The target was a bacterial YdhG-like domain-containing protein.

Target sequence: MTAKPDSTKLTPEAQLRASIDKLDPKHQKLFRSVRAAVRKRFPTANELVYDYGHALVIGYSPEERGIDSILAIRGSAAGVSLYFNAGPKLPDPKRLLRGSGKQTRFIEVESASQLKHPDVEALIAAAIEQARVPLPSAASASKGKGRLIIKSDGAKKPPRRKPSKRRTEIKST

Starting minibinder: MSIREVIHRRAGLDLNSEDVEKLAREVAREGGEDFDRYLREGDYRKLDDLLFAAFQIVFIDEDERRRQ

Structure prediction before any mutation:
Amino acid sequence: MTAKPDSTKLTPEAQLRASIDKLDPKHQKLFRSVRAAVRKRFPTANELVYDYGHALVIGYSPEERGIDSILAIRGSAAGVSLYFNAGPKLPDPKRLLRGSGKQTRFIEVESASQLKHPDVEALIAAAIEQARVPLPSAASASKGKGRLIIKSDGAKKPPRRKPSKRRTEIKST
Amino acid sequence: MSIREVIHRRAGLDLNSEDVEKLAREVAREGGEDFDRYLREGDYRKLDDLLFAAFQIVFIDEDERRRQ
């Protein structure tokens, strides 16, 4: 009798569920609904999961590198956001994008329906067009779906900011 | 080859921040990994994950703190 598997290894989906369960409860449902919407929009992208403890990130990547992601979903104490890795280069005439960095811009998400807004769709379409590594074609009939890949599962110490530059030097301002 | 050149060639990002370079080396050290060995041997899978973690810290965690 093989009544049930004795494996303790979680599937990638079970691992992601465990990571989402660590988010603030008020963000968990939103994170799941935004993931469903983004996954539907990018069916051929791999979902690269990075659980840093203080934040959970799903990068939507043509391959297996997070830095190639077209966009990422980030959940943290601040809520749920969409991040665009090459954000400053995106046309944003309606000023939907936030952020001051040289590399990323983001949208704060309060509902998955925001991804259907025409201006948000325009940003996503521009991000796809500007991607240096294009998404695999959905026209491939048999094996075009992206995979869920756990890159960091929170069991290891997350990468963290160390204080080599953390103490703010007080300068005349 | 500097880390800025590796990041530019590997990611196509225009990174002018020395913080990413320092953080990637620190992240590797904290995780018991040898960043310079990975670079020397071309272990780009490990380099890419370290760079992405440093990218998260430099560009995304900072933006979130400013929103508080």

All structures and effects on binding described here were computed rather than measured.

## Candidate 1

The Gln56→Phe variant, in binder helix 4, was set against the template (the best design so far), and its predicted binding was inferior. Gln56 had rested against target Tyr52 and hydrogen-bonded to target Arg74. The variant could not be placed reliably, perhaps because a bulky ring cannot supply that hydrogen bond.

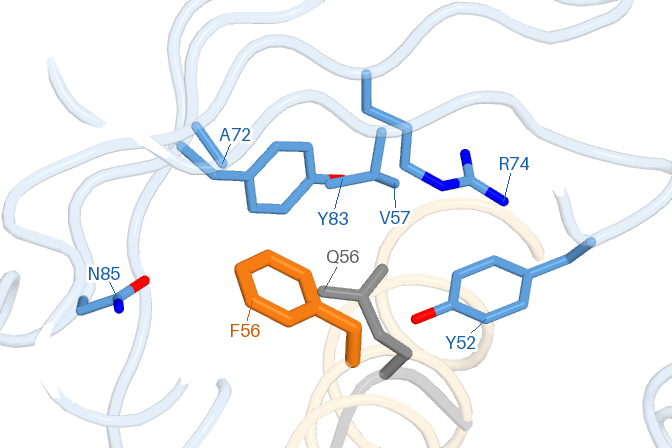
Gln56→Phe is shown near target Tyr52, Arg74 and Tyr83, with the old side chain gray, the new one orange and target residues blue. Dashes in these pictures mark polar contacts in a single prediction; the discussion ignores those that don't recur across predictions.

## Candidate 2

With Asp34→Glu in helix 3, predicted affinity increased greatly, and this became the template. Asp34 had no stable contact, and the longer glutamate only grazed target Lys157. However, the binder shifted: its Gly12 backbone hydrogen-bonded to target Arg132, its Asp14 paired with target Lys89, and its Asp19 hydrogen-bonded to target Gln103. The benefit probably came indirectly, through this repositioning.

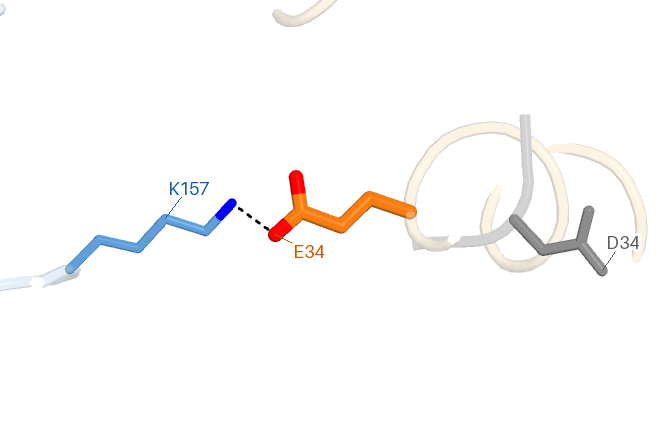
Asp34→Glu is shown with target Lys157.

## Candidate 3

The modelled grip of the Ile60→Gly variant loosened sharply. From helix 4, Ile60 had nestled against target Arg74, Tyr83 and Thr104, whereas glycine merely brushed Arg74 and Tyr83. Binder Asp63 picked up a contact with target Phe106, but removing the branched hydrophobic side chain probably left a gap and may have weakened the helix.

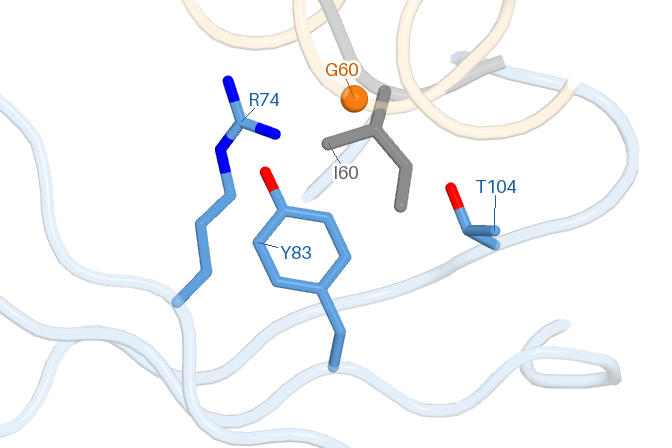
Ile60→Gly is shown with target Arg74, Tyr83 and Thr104.

## Candidate 4

Leu13→Tyr, Ala53→Ile and Ile60→Pro together gave predicted binding far inferior to the template's. Loop residue Leu13 had touched target Ile67, while in helix 4 Ala53 had met target Tyr52 and Ile60 had filled the site just described. No dependable arrangement emerged. Helix-breaking proline was a plausible culprit, although the replacements could not be separated here.

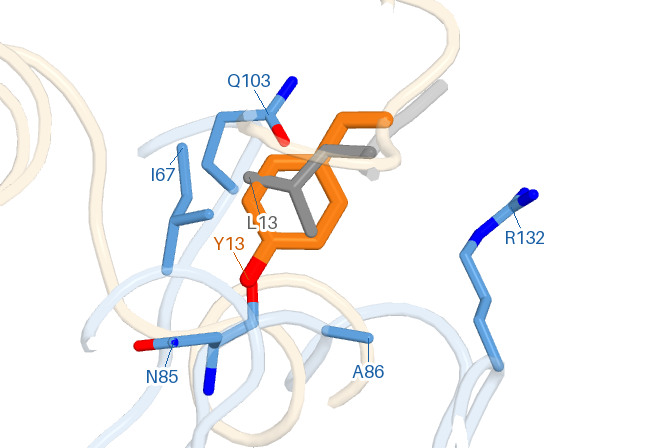
Leu13→Tyr is shown near target Ile67, Gln103 and Arg132, with the variant laid onto the earlier design's pose.

## Candidate 5

With Arg10→Gln, Asp49→Pro and Phe52→Ala, expected affinity fell steeply. Arg10, in helix 1, had formed a backbone hydrogen bond with target Arg65. In helix 4, Asp49 had hydrogen-bonded to target Tyr50 and paired with Lys151, and Phe52 had covered target Tyr50, Val57, Gly66 and Ile67. The variant's placement was uncertain. Lost charge, lost aromatic bulk and a helical proline could each have contributed.

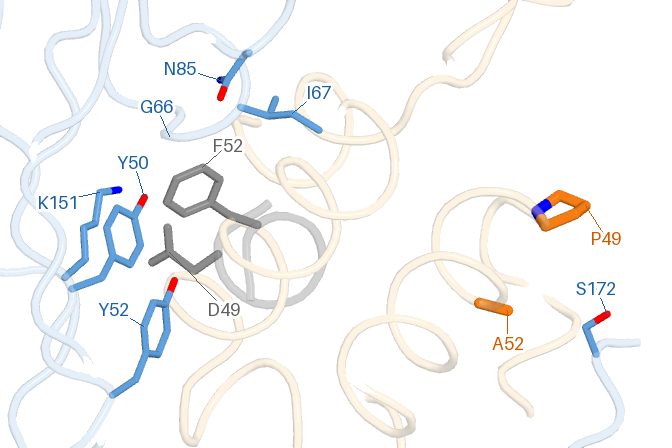
Asp49→Pro and Phe52→Ala are shown near target Tyr50, Ile67 and Lys151, with the variant laid onto the earlier design's pose.

## Candidate 6

The computed grip of the Glu21→Asp, Glu30→Val and Phe55→Thr variant neither tightened nor loosened, so the template stayed. Position 21, in helix 2, made no lasting contact either way. Loop residue 30 lost its salt bridge to target Arg160, and position 55 in helix 4 lost its packing against target Ile67, Gln103 and Thr104. Binder Leu51 took over from Leu13 against Ile67, possibly compensating.

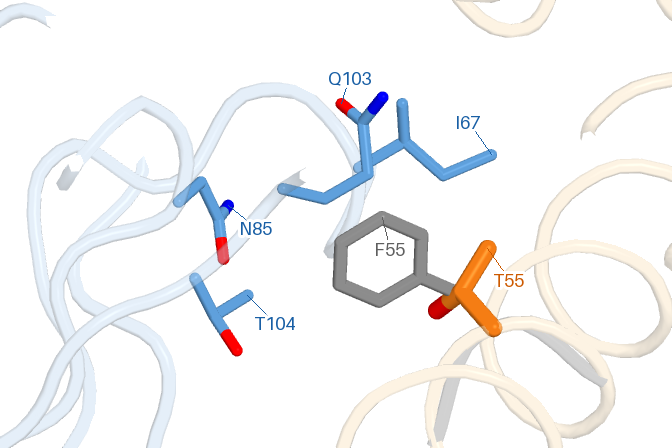
Phe55→Thr is shown with target Ile67, Asn85, Gln103 and Thr104.

## Candidate 7

Ser2→Asp, Arg25→Gln and Glu30→Asp left predicted binding indistinguishable from the template's, and were not kept. Position 2, near the binder's N-terminus, and position 25, in helix 2, engaged the target neither before nor after. The shorter acid at position 30 lost the salt bridge to target Arg160, again suggesting that this pairing mattered little.

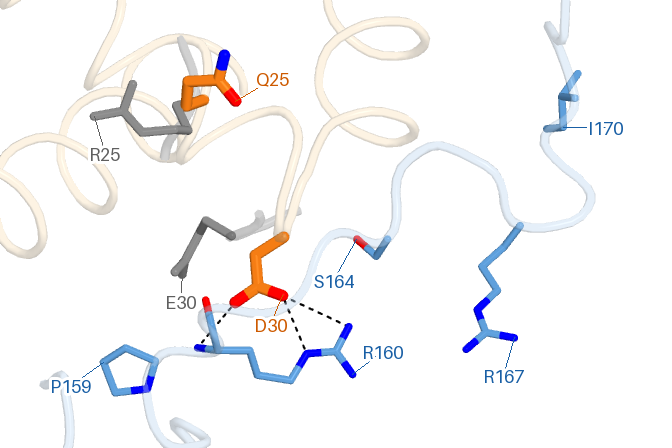
Glu30→Asp and Arg25→Gln are shown near target Pro159, Arg160 and Arg167.

## Candidate 8

With Asp48→Glu in helix 4, predicted affinity decreased greatly. Both acids lay against target Arg65 and formed a salt bridge with it, and binder Arg10 no longer sat close to that arginine's like charge. These contacts did not explain the loss, though the extra methylene may have disturbed a closely fitted geometry.

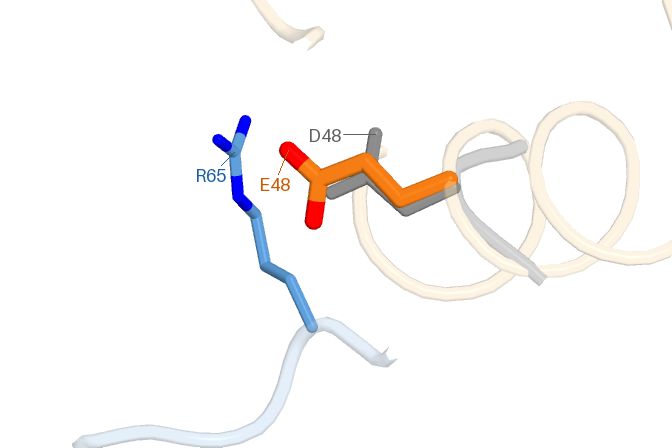
Asp48→Glu is shown with target Arg65.

## Candidate 9

The modelled grip of the Glu18→Lys, Arg45→Lys and Ile57→Leu variant loosened. In helix 2, position 18 lost a faint contact with target Lys102. In helix 4, Lys45 preserved the salt bridge to target Glu64, and position 57 remained unengaged. Placing a positive charge near Lys102 may have hurt, but no replacement was tested alone.

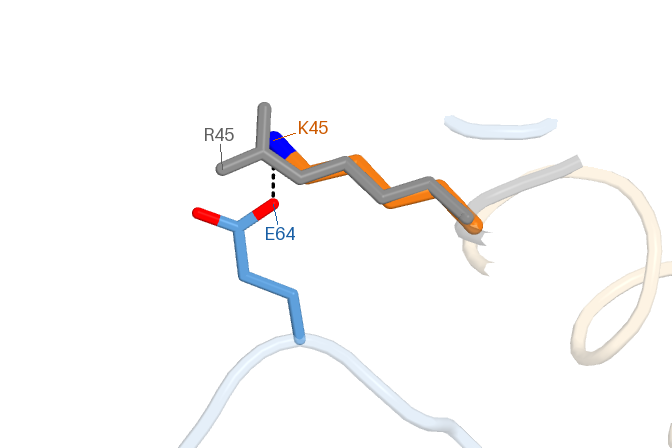
Arg45→Lys is shown with target Glu64.

## Candidate 10

Against the template, the Phe59→Glu variant was predicted to bind less well. The ring in helix 4 had leaned on target Gln103, whereas glutamate hydrogen-bonded to target Thr104. Binder Asp19 also lost its bond to Gln103, and binder Ile60 its contact with Thr104. The new polar interaction apparently could not repay these losses.

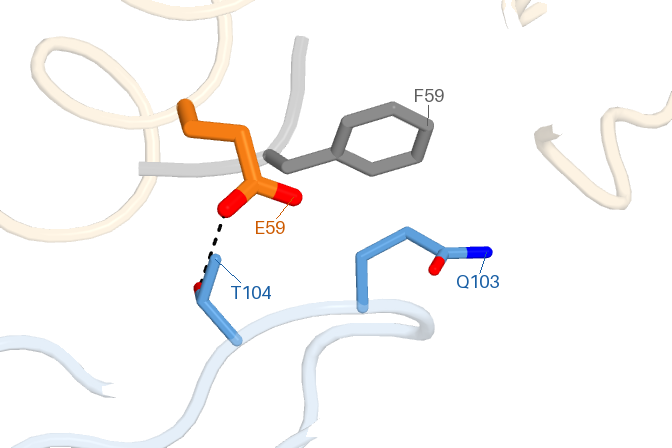
Phe59→Glu is shown with target Gln103 and Thr104.

## Candidate 11

With Leu13→Tyr alone, expected affinity increased, making this the template. Leucine had touched target Ile67; in a shifted pose, tyrosine lay against target Arg132 and hydrogen-bonded to Asp68. A ring with a hydroxyl seemed to suit this charged patch, even though binder Lys22 moved near the like-charged target Lys102. Candidate 4's loss therefore probably arose from its other replacements.

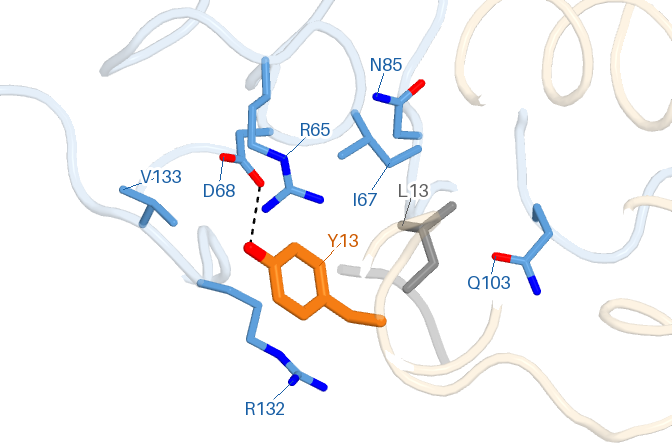
Leu13→Tyr is shown near target Ile67, Asp68 and Arg132.

## Candidate 12

The computed grip of the Phe55→Met variant was essentially unchanged, and it was not adopted. Methionine kept the contact with target Ile67 but not those with Gln103 and Thr104. As the pose shifted, binder Arg67 gained contacts with target Ser81 and Glu108, while binder Asp19 and Asp61 lost their hydrogen bond to Gln103 and packing on His54, respectively. As in candidate 6, the ring appeared dispensable.

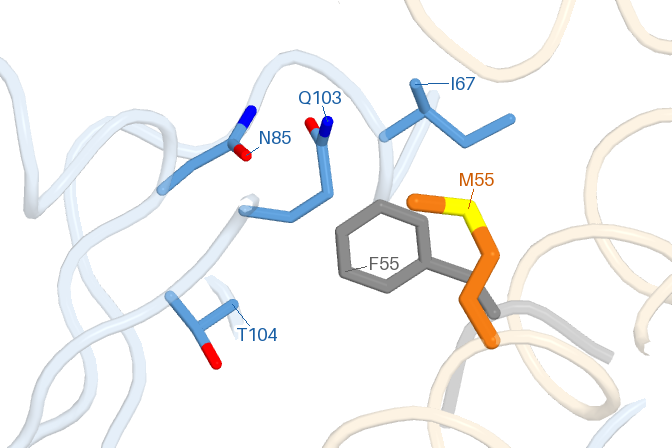
Phe55→Met is shown with target Ile67, Asn85, Gln103 and Thr104.

## Candidate 13

Glu64→Asn, in binder helix 4, gave far poorer predicted binding than the template. Glutamate had formed a salt bridge with target Arg74, hydrogen-bonded to Ser76 and touched Ala78. The binder moved, and the shorter, neutral asparagine hydrogen-bonded to target Tyr83 instead. The site probably needed the acid's charge, its reach or both.

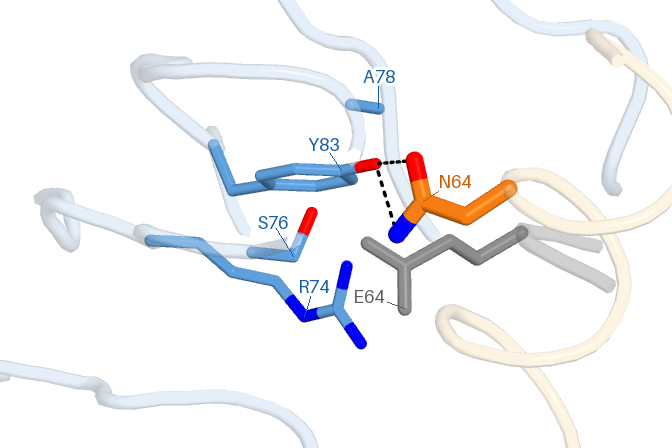
Glu64→Asn is shown with target Arg74, Ser76, Ala78 and Tyr83.

## Candidate 14

With Asp14→Ala, Glu18→Gln and Ile57→Arg, predicted affinity rose, and all were carried into the template. Loop residue 14 gave up salt bridges to target Lys89 and Arg132, only skimming Gln103 as alanine. Position 18 exchanged a salt bridge with target Lys102 for a hydrogen bond, and position 57 still had no stable partner. The contacts did not account for the gain, and no single replacement could be credited.

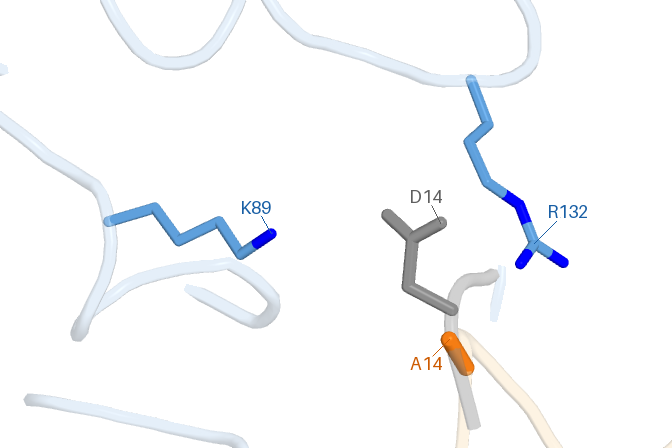
Asp14→Ala is shown with target Lys89 and Arg132.

## Candidate 15

The modelled grip of the Arg67→Glu variant loosened. At the end of helix 4, arginine had hydrogen-bonded to target Tyr83, lain against Phe106 and paired with Glu108. In a shifted pose, glutamate touched target Gly99 and Phe106 but made neither polar interaction. Reversing the charge near Glu108 probably outweighed new contacts from binder Tyr13 and Phe55.

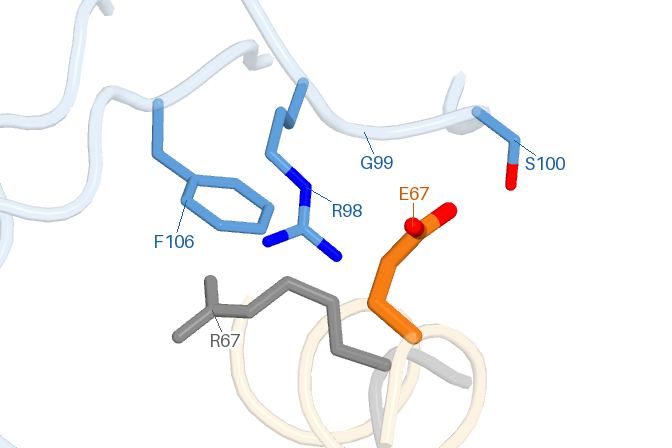
Arg67→Glu is shown near target Gly99 and Phe106, with the old binder laid onto the new pose.

## Candidate 16

The Gly32→Tyr variant, in helix 3, matched the template in predicted binding and was set aside. Glycine had just reached target Ile170, and the much larger ring found no lasting partner. Binder Tyr13 gained hydrogen bonds with target Arg65 and Arg132, without evident benefit.

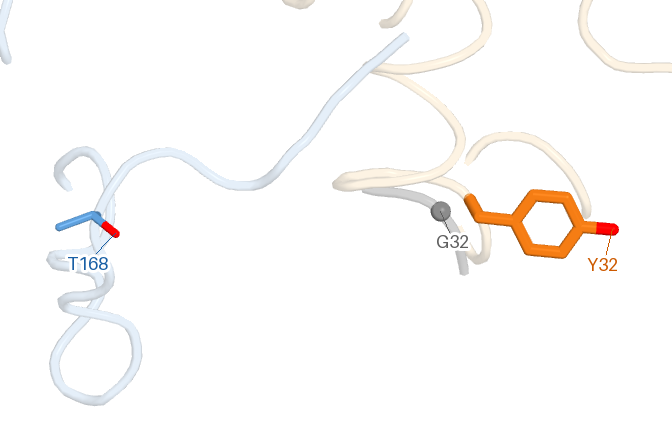
Gly32→Tyr is shown with target Thr168.

## Candidate 17

With Ala28→Asp in helix 2, expected affinity stayed put, as did the template. Neither residue held a contact with the target, so the added charge presumably had little to act on. New contacts from binder Tyr13, Ala14 and Phe55 made no clear difference.

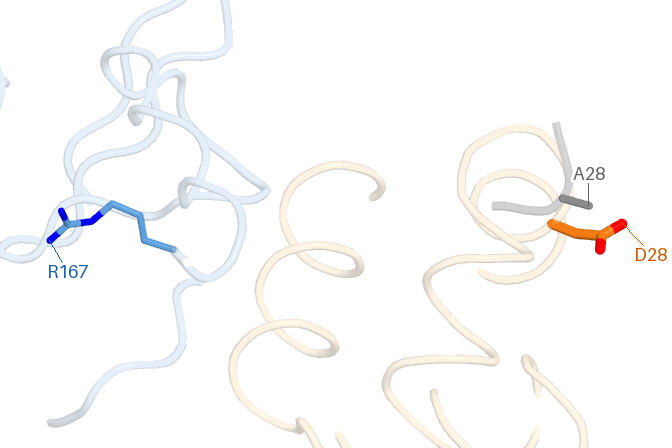
Ala28→Asp is shown with target Arg167.

## Candidate 18

The computed grip of the Leu23→Ile variant was neither tighter nor looser, and the replacement was dropped. This helix 2 position lay away from the target, which probably explained why a similar hydrophobic residue was tolerated. Binder Tyr13 reached target Arg65 and binder Phe55 reached target Asn85, again without apparent gain.

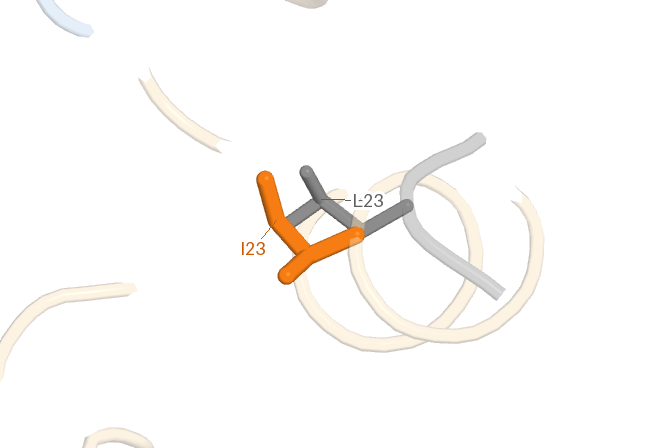
Leu23→Ile is shown, with no target residue close enough to be drawn.

## The best design and its lessons

Candidate 14 was the best overall, predicted to bind far better than the starting design. It carried Leu13→Tyr, Asp14→Ala, Glu18→Gln, Asp34→Glu and Ile57→Arg.

Final sequence: MSIREVIHRRAGYALNSQDVEKLAREVAREGGEEFDRYLREGDYRKLDDLLFAAFQRVFIDEDERRRQ

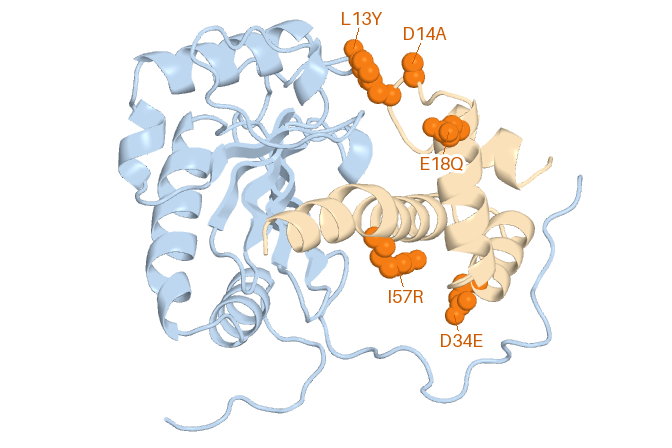
The final complex is shown with the target pale blue, the binder pale orange and side chains differing from the start as orange spheres.

The predictions favored an interface carried by binder helix 4, with acids facing the target's basic residues: Asp48 at Arg65, Asp49 at Lys151, and Asp61 and Glu64 at Arg74. Binder Arg45 and Arg67 supplied the opposite charge for target Glu64 and Glu108. Between these, the favored design placed aromatic Phe52 over target Tyr50 and Ile67, polar Gln56 by target Tyr52 and Arg74, and hydrophobic Ile60 against target Tyr83. Support for positions 45, 49, 52 and 61 came only from contacts or combined replacements.

Outside that helix, the predictions favored tyrosine at binder position 13, beside target Arg132, and glutamate at 34, which seemed to act indirectly. Binder positions 23, 28, 30, 32 and 55 tolerated the replacements tried.

The changes to avoid, according to the predictions, were lengthening the binder's Asp48, putting a ring at 56 or an acid at 59, stripping the side chain from 60, swapping Glu64 for a short amide and reversing the charge at 67. Proline within helix 4 was probably also unfavorable, although it was only tried alongside other replacements.